Recognition of a Lactococcus mRNA interferase by a nanobody

A protein surface that mixes hydrocarbon side chains, charged groups and exposed backbone poses a problem of compensation. A binder must displace water to cover it, and repay that cost through close packing or new polar bonds. The site considered here, formed by strands and loops of an mRNA interferase from Lactococcus, was such a surface.

Target sequence: MTQIKQGDIIIANLNPKQGHEQQGFRPLLVLSNDIVDQYSNVVIVAPISSTERRLPLYIDLPKNLKTNGVVLLDQLTTIDYRSRGAKKAEAVSKEFLQEVLDVAQRIFKI

Starting nanobody sequence: QVQLQESGGGLVQAGGSLRLSCAASGRTDSIKVSGWFRQAPGKEREFVAAVFLKTDITYNADSVKGRFTISRDNAKNTVSLQMNSLKPEDTAVYYCAASLVLETNEPAYDYWGQGTQVTVSS

The two are predicted to dock like this:
Amino acid sequence: MTQIKQGDIIIANLNPKQGHEQQGFRPLLVLSNDIVDQYSNVVIVAPISSTERRLPLYIDLPKNLKTNGVVLLDQLTTIDYRSRGAKKAEAVSKEFLQEVLDVAQRIFKI
Amino acid sequence: QVQLQESGGGLVQAGGSLRLSCAASGRTDSIKVSGWFRQAPGKEREFVAAVFLKTDITYNADSVKGRFTISRDNAKNTVSLQMNSLKPEDTAVYYCAASLVLETNEPAYDYWGQGTQVTVSS
Repeated sequence: MTQIKQGDIIIANLNPKQGHEQQGFRPLLVLSNDIVDQYSNVVIVAPISSTERRLPLYIDLPKNLKTNGVVLLDQLTTIDYRSRGAKKAEAVSKEFLQEVLDVAQRIFKI
Repeated sequence: QVQLQESGGGLVQAGGSLRLSCAASGRTDSIKVSGWFRQAPGKEREFVAAVFLKTDITYNADSVKGRFTISRDNAKNTVSLQMNSLKPEDTAVYYCAASLVLETNEPAYDYWGQGTQVTVSS
């Protein structure tokens, strides 16, 4: 498995289920820096959705990517990507990543 | 609209191999995920494998992991399922499915083929 880094779009299962239920793999944008993975063996991700709805914490992906959709910054999740079948699809540009992170930090301001 | 047609099913001895193909026609450029499902008599339809078409990232159900490989054929409008080391419990009707969204769960698939029978004799 390729090392997963900040700014990667990965495919992984957010909602693992037991029994006969279908696997739910979907694209996720990795937002956390390497320190989180180094110390805690997890990453913080935002799901990428096909929704046409737009809210203040939603950011459209650039049109030139293989992945399409909207980054949902109000649905951040911590995952152990090693146990969830994560595979790297592509990486976003540093410029787009910075735009996303600038918006995401708003949920942590006082 | 998208139309899907499976081919390649048949009768095979346990331990043998088959290759299924799914030909897509219509507005195939809108397809994001292609998958295979199967249904044995008296059982619910179950996920077998999926491929994300732009990245070629694939996933297999645990029951077929290491034995089945989903791939795109060189024609680009065809998705195949290579089935190796077949077991009698793999006997089922196999369905090709296509999704317009980047998800592999069954409700995400809008288009389905008619199915092809695979029978594995012991």

All structures and binding effects were computed rather than measured, and they may be mistaken. Residues are numbered sequentially along each chain, without an antibody numbering scheme. Each round applied one or more substitutions to the current lead, the best design up to that point.

1. With V to I at position 101, in the nanobody's CDR3 loop, predicted engagement with the target intensified, and the variant became the current lead. Valine had rested against S50 in a target loop, and isoleucine did the same. No new partner appeared, so the extra carbon may simply have improved the fit.

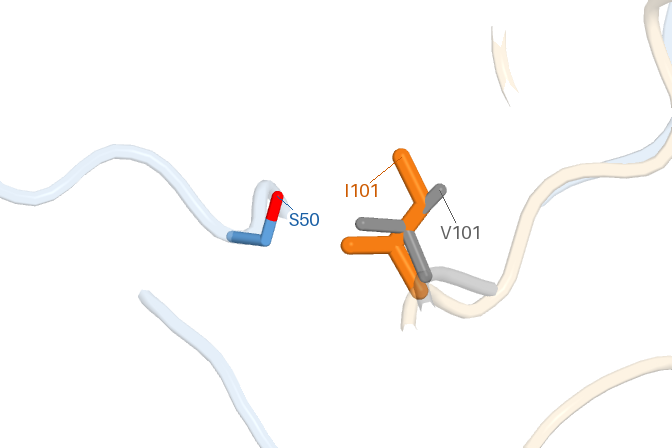
V to I at position 101 beside target S50, with the old side chain in gray, the new one in orange and the target in blue. Here and below, any dashes link polar atoms that lie close in one sampled model; the text counts only contacts that most of the models share.

2. The next round evaluated L to M at position 102, also in CDR3. This binder was predicted to bind more strongly than the current lead and replaced it. Both side chains lay against target P27 and T67. Methionine, being unbranched and more flexible, perhaps settled more comfortably between them.

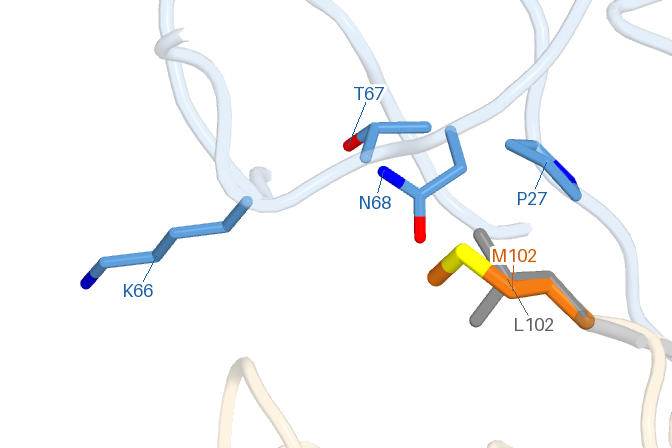
L to M at position 102, with target P27, K66, T67 and N68.

3. According to the model, combining F to T at position 52, T to L at position 55 and E to M at position 103 greatly diminished binding, and the set was dropped. In the lead, the CDR2 residue F52 had covered target I11 and F25, nearby T55 had touched target K66, and E103 in CDR3 had formed a salt bridge with target R26. The variant could not be placed reliably on the target. Removing an aromatic ring and a charge pair was plausibly costly, but this round could not apportion the loss.

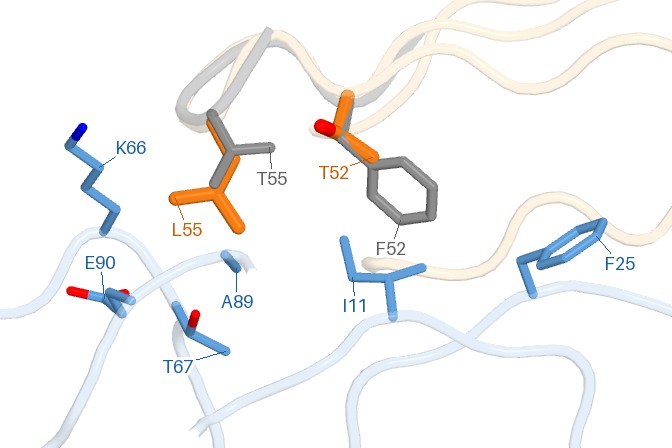
T to L at position 55 and F to T at position 52, laid onto the earlier design's pose, with target I11, F25, K66 and A89.

4. The variant with only E to L at position 103 lost much predicted strength against the current lead, so glutamate stayed. Glutamate had both lain along target R26 and paired with its charge. Leucine touched R26 and target G24 but could form no salt bridge. Binder T104 and N105 gained hydrogen bonds to the target backbone at Q23 and G24, respectively, yet these apparently could not replace the charge pair.

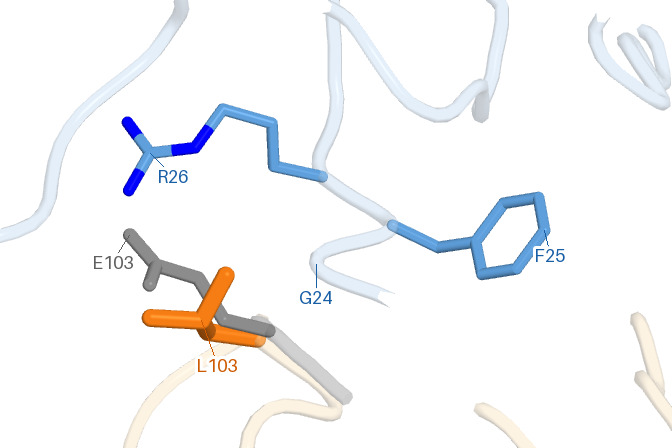
E to L at position 103, with target G24, F25 and R26.

5. With Y to Q at position 59, in CDR2, modelled engagement remained about steady, and the lead was unchanged. Tyrosine had hydrogen bonded to the backbone of target I11 and G85 while packing against I11, F25 and K87. Glutamine preserved both bonds and gave up only the packing on I11, while binder T55 picked up contact with target A89. The aromatic ring therefore seemed dispensable.

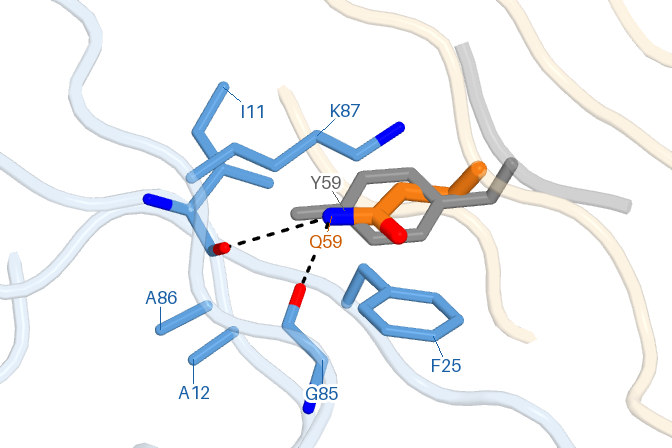
Y to Q at position 59, with target I11, F25, G85 and K87.

6. A binder carrying F to L at position 52 was predicted to bind far more weakly than the current lead and was set aside. Phenylalanine had spanned target I11 and F25, whereas leucine reached only I11. Hydrophobic character alone appeared insufficient, and the patch probably called for the breadth of a ring.

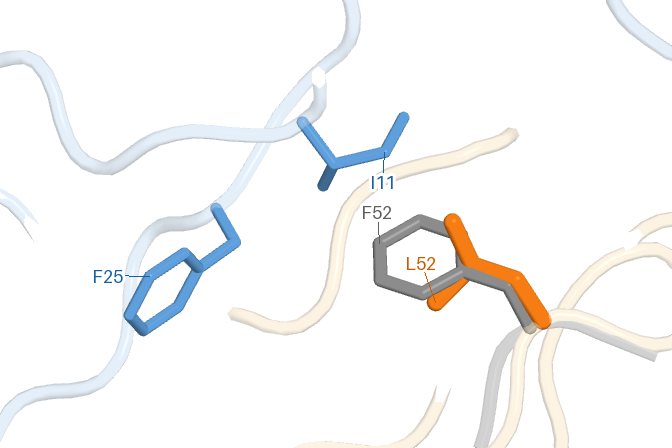
F to L at position 52, with target I11 and F25.

7. In the model, Y to D at position 59 sharply diminished binding, and tyrosine was retained. Aspartate kept contact with target F25 but lost the backbone hydrogen bonds to I11 and G85 and the packing against I11 and K87. Its short side chain may have left a charge partly stripped of water, with no salt bridge in return.

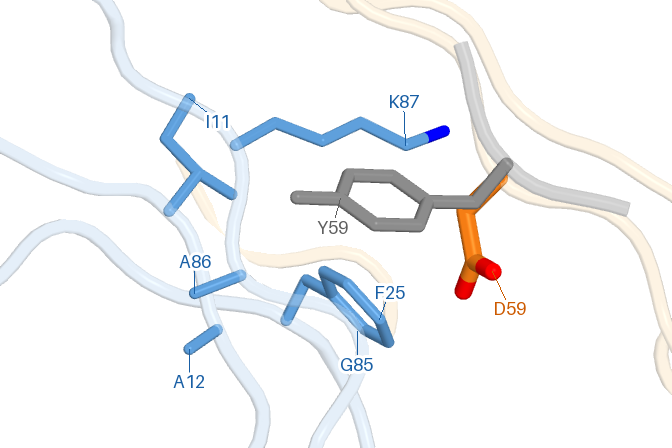
Y to D at position 59, with target I11, F25, G85 and K87.

8. The computed interaction of the variant with T to V at position 55 gained strength over the current lead, and the substitution was carried forward. In the preceding lead, threonine had touched only target K66; valine met both K66 and A89. The two side chains are close in shape, so exchanging a hydroxyl for a methyl probably offered a better match to alanine and the hydrocarbon stem of lysine.

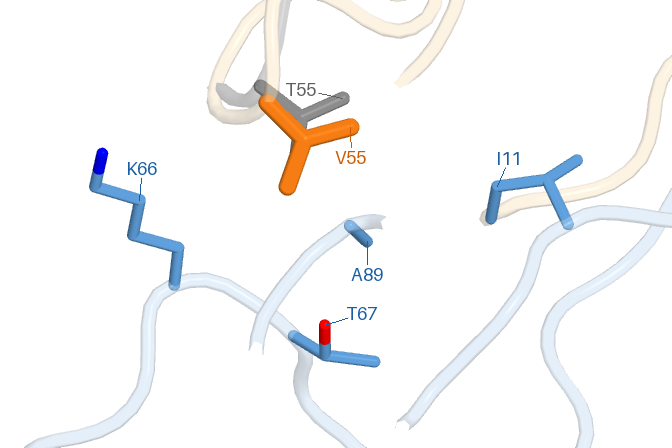
T to V at position 55, with target I11, K66, T67 and A89.

9. When Y to Q at position 59 was repeated alongside the new V55, predicted engagement again held roughly steady, and the lead stood. As before, glutamine kept the hydrogen bonds to target I11 and G85 and the contacts with F25 and K87, but no longer packed against I11. Tolerance of this exchange thus survived the change at position 55.

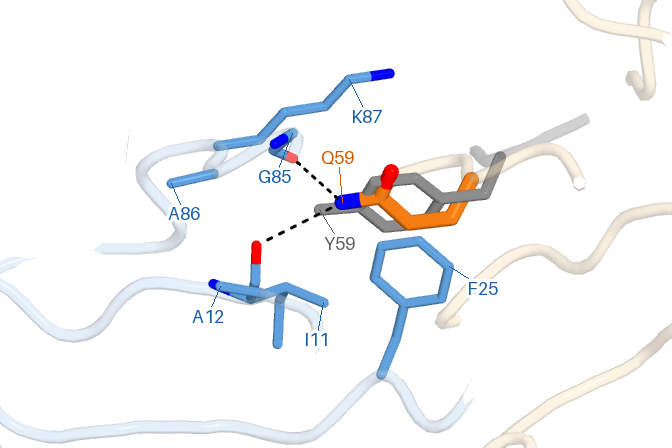
Y to Q at position 59, with target I11, A12, F25, G85, A86 and K87.

10. This round evaluated F to M at position 52. The binder was expected to bind far more weakly than the current lead and was not kept. Methionine still touched target I11 and F25, although binder Y59 lost its hydrogen bond to the backbone of target G85. Together with the leucine result, this suggested that a flat, rigid ring supplied a fit that an aliphatic chain could not, even one reaching the same partners.

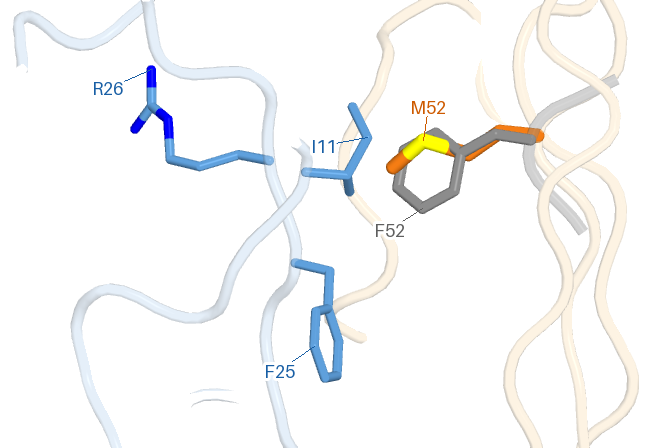
F to M at position 52, with target I11, F25 and R26.

11. By the model's account, I to N at position 101 diminished binding, so isoleucine remained. Asparagine kept the contact with target S50 and added a hydrogen bond to it. Elsewhere, binder K32 met target N68, and binder T104 bonded to the backbone of target Q23. These gains did not explain the decline; possibly the amide cost more to remove from water than its bond repaid.

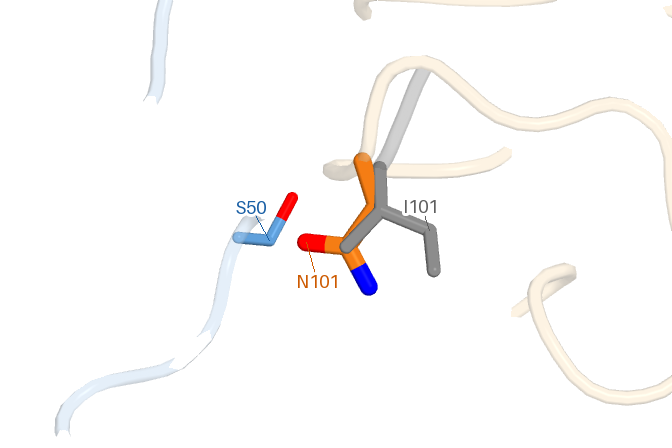
I to N at position 101, with target S50.

12. The variant with Y to A at position 59 kept about the same predicted strength as the current lead, without displacing it. Of tyrosine's contacts, alanine retained only target F25, while binder T58 gained a hydrogen bond to target K87. The bonds from position 59 to the target backbone were apparently not essential. Since aspartate had lost the same contacts and fared much worse, its charge now looked the likelier cause of that result.

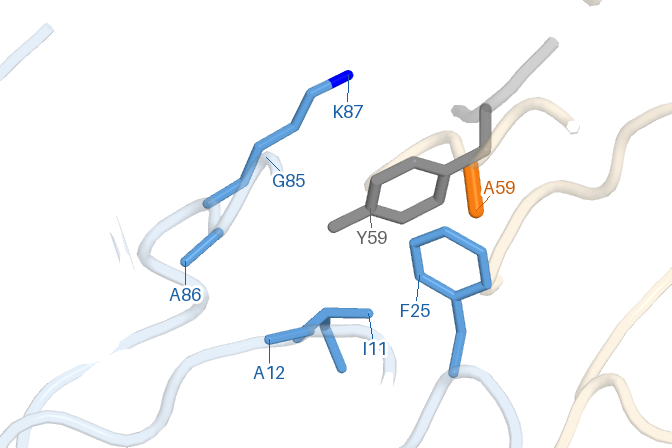
Y to A at position 59, with target I11, F25, G85 and K87.

13. With V to I at position 55, I to T at position 57 and Y to I at position 59, predicted engagement faded, and none was adopted. Binder I55 added target I11 to the existing contacts with K66 and A89. Binder T57 kept target I11 and K87 but lost A89, and I59 held only target F25, without tyrosine's hydrogen bonds. A smaller, more polar residue at position 57 may have weakened the hydrophobic cover, but no substitution was tested alone.

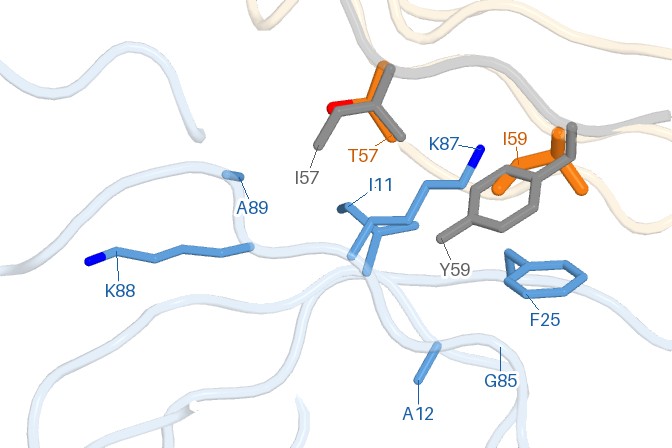
Y to I at position 59 and I to T at position 57, with target I11, F25, G85, K87 and A89.

14. A binder combining K to S at position 54, Y to E at position 59 and N to S at position 105 was predicted to bind more strongly and became the current lead. Binder K54 had only grazed target K66, a like charge, whereas serine lay against it and hydrogen bonded to its backbone. E59 gave up tyrosine's backbone bonds but still touched target I11 and F25 and formed a salt bridge with K87, which the shorter aspartate had not done. N105 had scarcely met target Q23 and G24, while S105 made a backbone-to-backbone hydrogen bond with Q23. Each change was chemically plausible, but the credit belonged to the set.

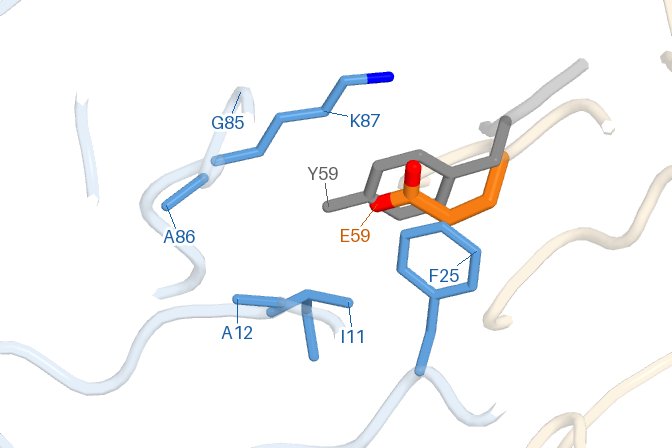
Y to E at position 59, with target I11, F25, G85 and K87.

15. The model indicated that M to V at position 102 greatly diminished binding, and methionine stayed. It had bridged target P27 and T67, but valine reached only P27. The neighboring binder residue E103 also lost its packing against target R26. A short, branched side chain seemed unable to span the site and may have shifted the adjoining loop.

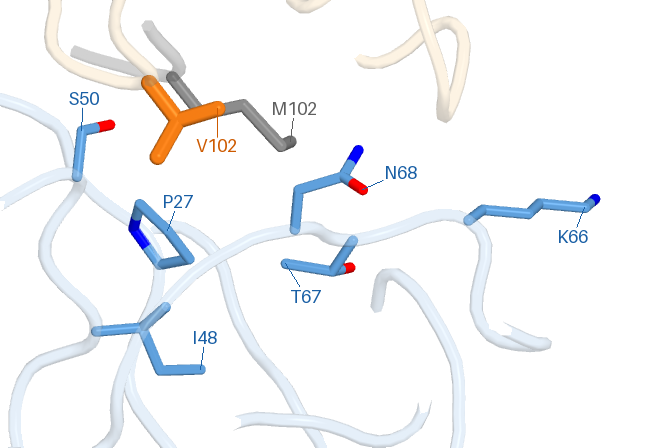
M to V at position 102, with target P27, I48, S50 and T67.

16. The modelled interaction of the variant with M to D at position 102 lost strength against the current lead, which was retained. Aspartate also kept target P27 and lost T67. Binder F52 gained contact with target R26, while binder S54 ceased to pack against target K66. Insufficient reach again fitted the result, although the contacts did not clearly explain why aspartate cost less than valine.

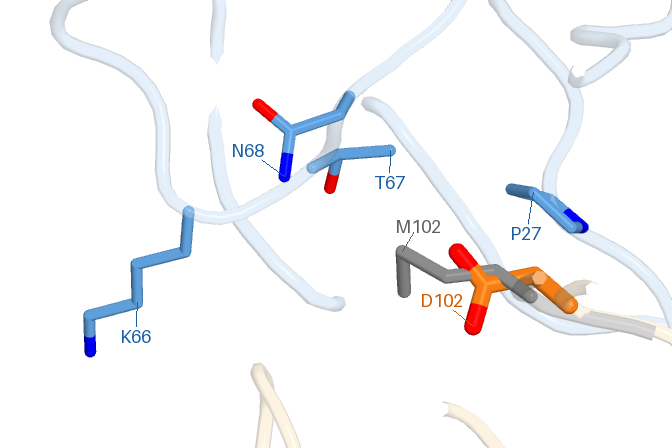
M to D at position 102, with target P27, K66, T67 and N68.

17. With T to V at position 104, in CDR3, predicted engagement faded steeply, and threonine was kept. Its hydroxyl had hydrogen bonded to the backbone of target Q23 and F25. Valine touched both residues and preserved the backbone-to-backbone bond with F25, but could not replace the hydroxyl's bonds. The exchange that had helped at position 55 probably left polar backbone groups unsatisfied here.

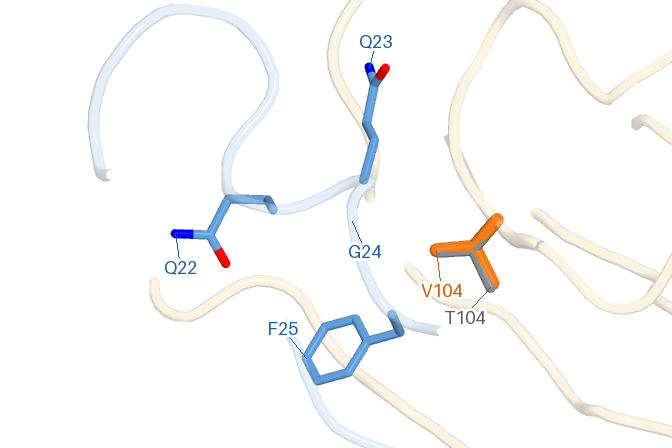
T to V at position 104, with target Q22, Q23, G24 and F25.

18. On evaluation of I to D at position 57, the binder was predicted to bind far more weakly than the current lead and was discarded. Isoleucine had lain across target I11, K87 and A89; the aspartate variant yielded no dependable bound arrangement. Despite the nearby lysine, a short carboxylate was presumably ill suited to this largely nonpolar stretch of the strands.

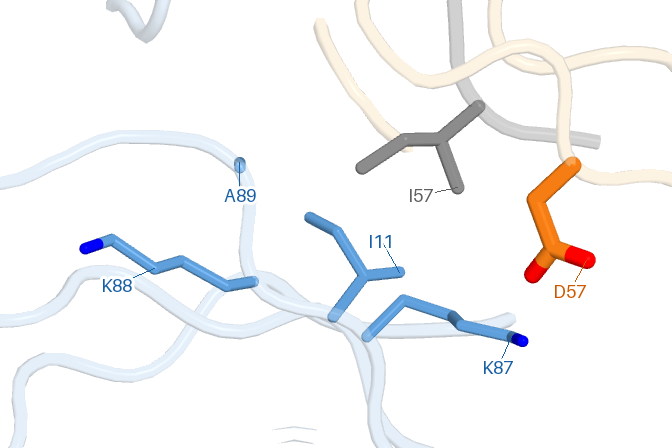
I to D at position 57, with target I11, K87, K88 and A89.

The best design overall was the lead from round 14, which differed from the start by carrying S54, V55, E59, I101, M102 and S105. It was predicted to bind far better than the starting nanobody, and its interface was modelled with confidence.

Final sequence: QVQLQESGGGLVQAGGSLRLSCAASGRTDSIKVSGWFRQAPGKEREFVAAVFLSVDITENADSVKGRFTISRDNAKNTVSLQMNSLKPEDTAVYYCAASLIMETSEPAYDYWGQGTQVTVSS

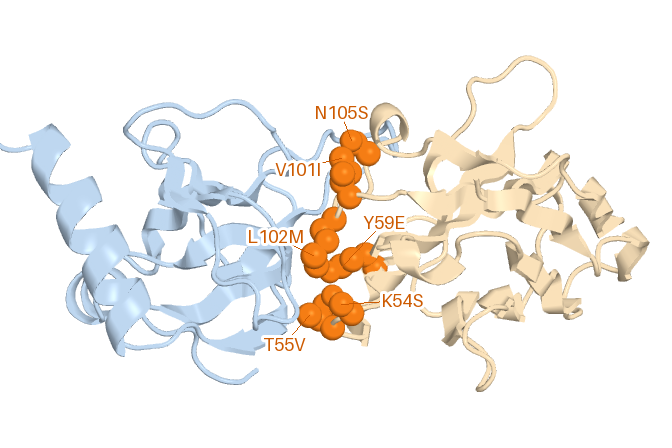
The whole final complex, with the target in pale blue, the binder in pale orange and the side chains that differ from the start as orange spheres.

In CDR2, the predictions favored hydrophobic cover: phenylalanine at position 52 over target I11 and F25, isoleucine at 57 across I11, K87 and A89, and valine at 55 beside K66 and A89. Position 59 was more permissive, accepting tyrosine, glutamine or alanine. Glutamate there, paired with target K87, was favored as part of a set with serines at 54 and 105.

In CDR3, they favored isoleucine at 101 against target S50, methionine at 102 spanning P27 and T67, glutamate at 103 to pair with R26, and a threonine hydroxyl at 104 for the backbone of Q23 and F25. They argued against losing the ring at 52, the charge at 103 or the hydroxyl at 104, and against aspartate at 57 or 59, asparagine at 101 and short side chains at 102.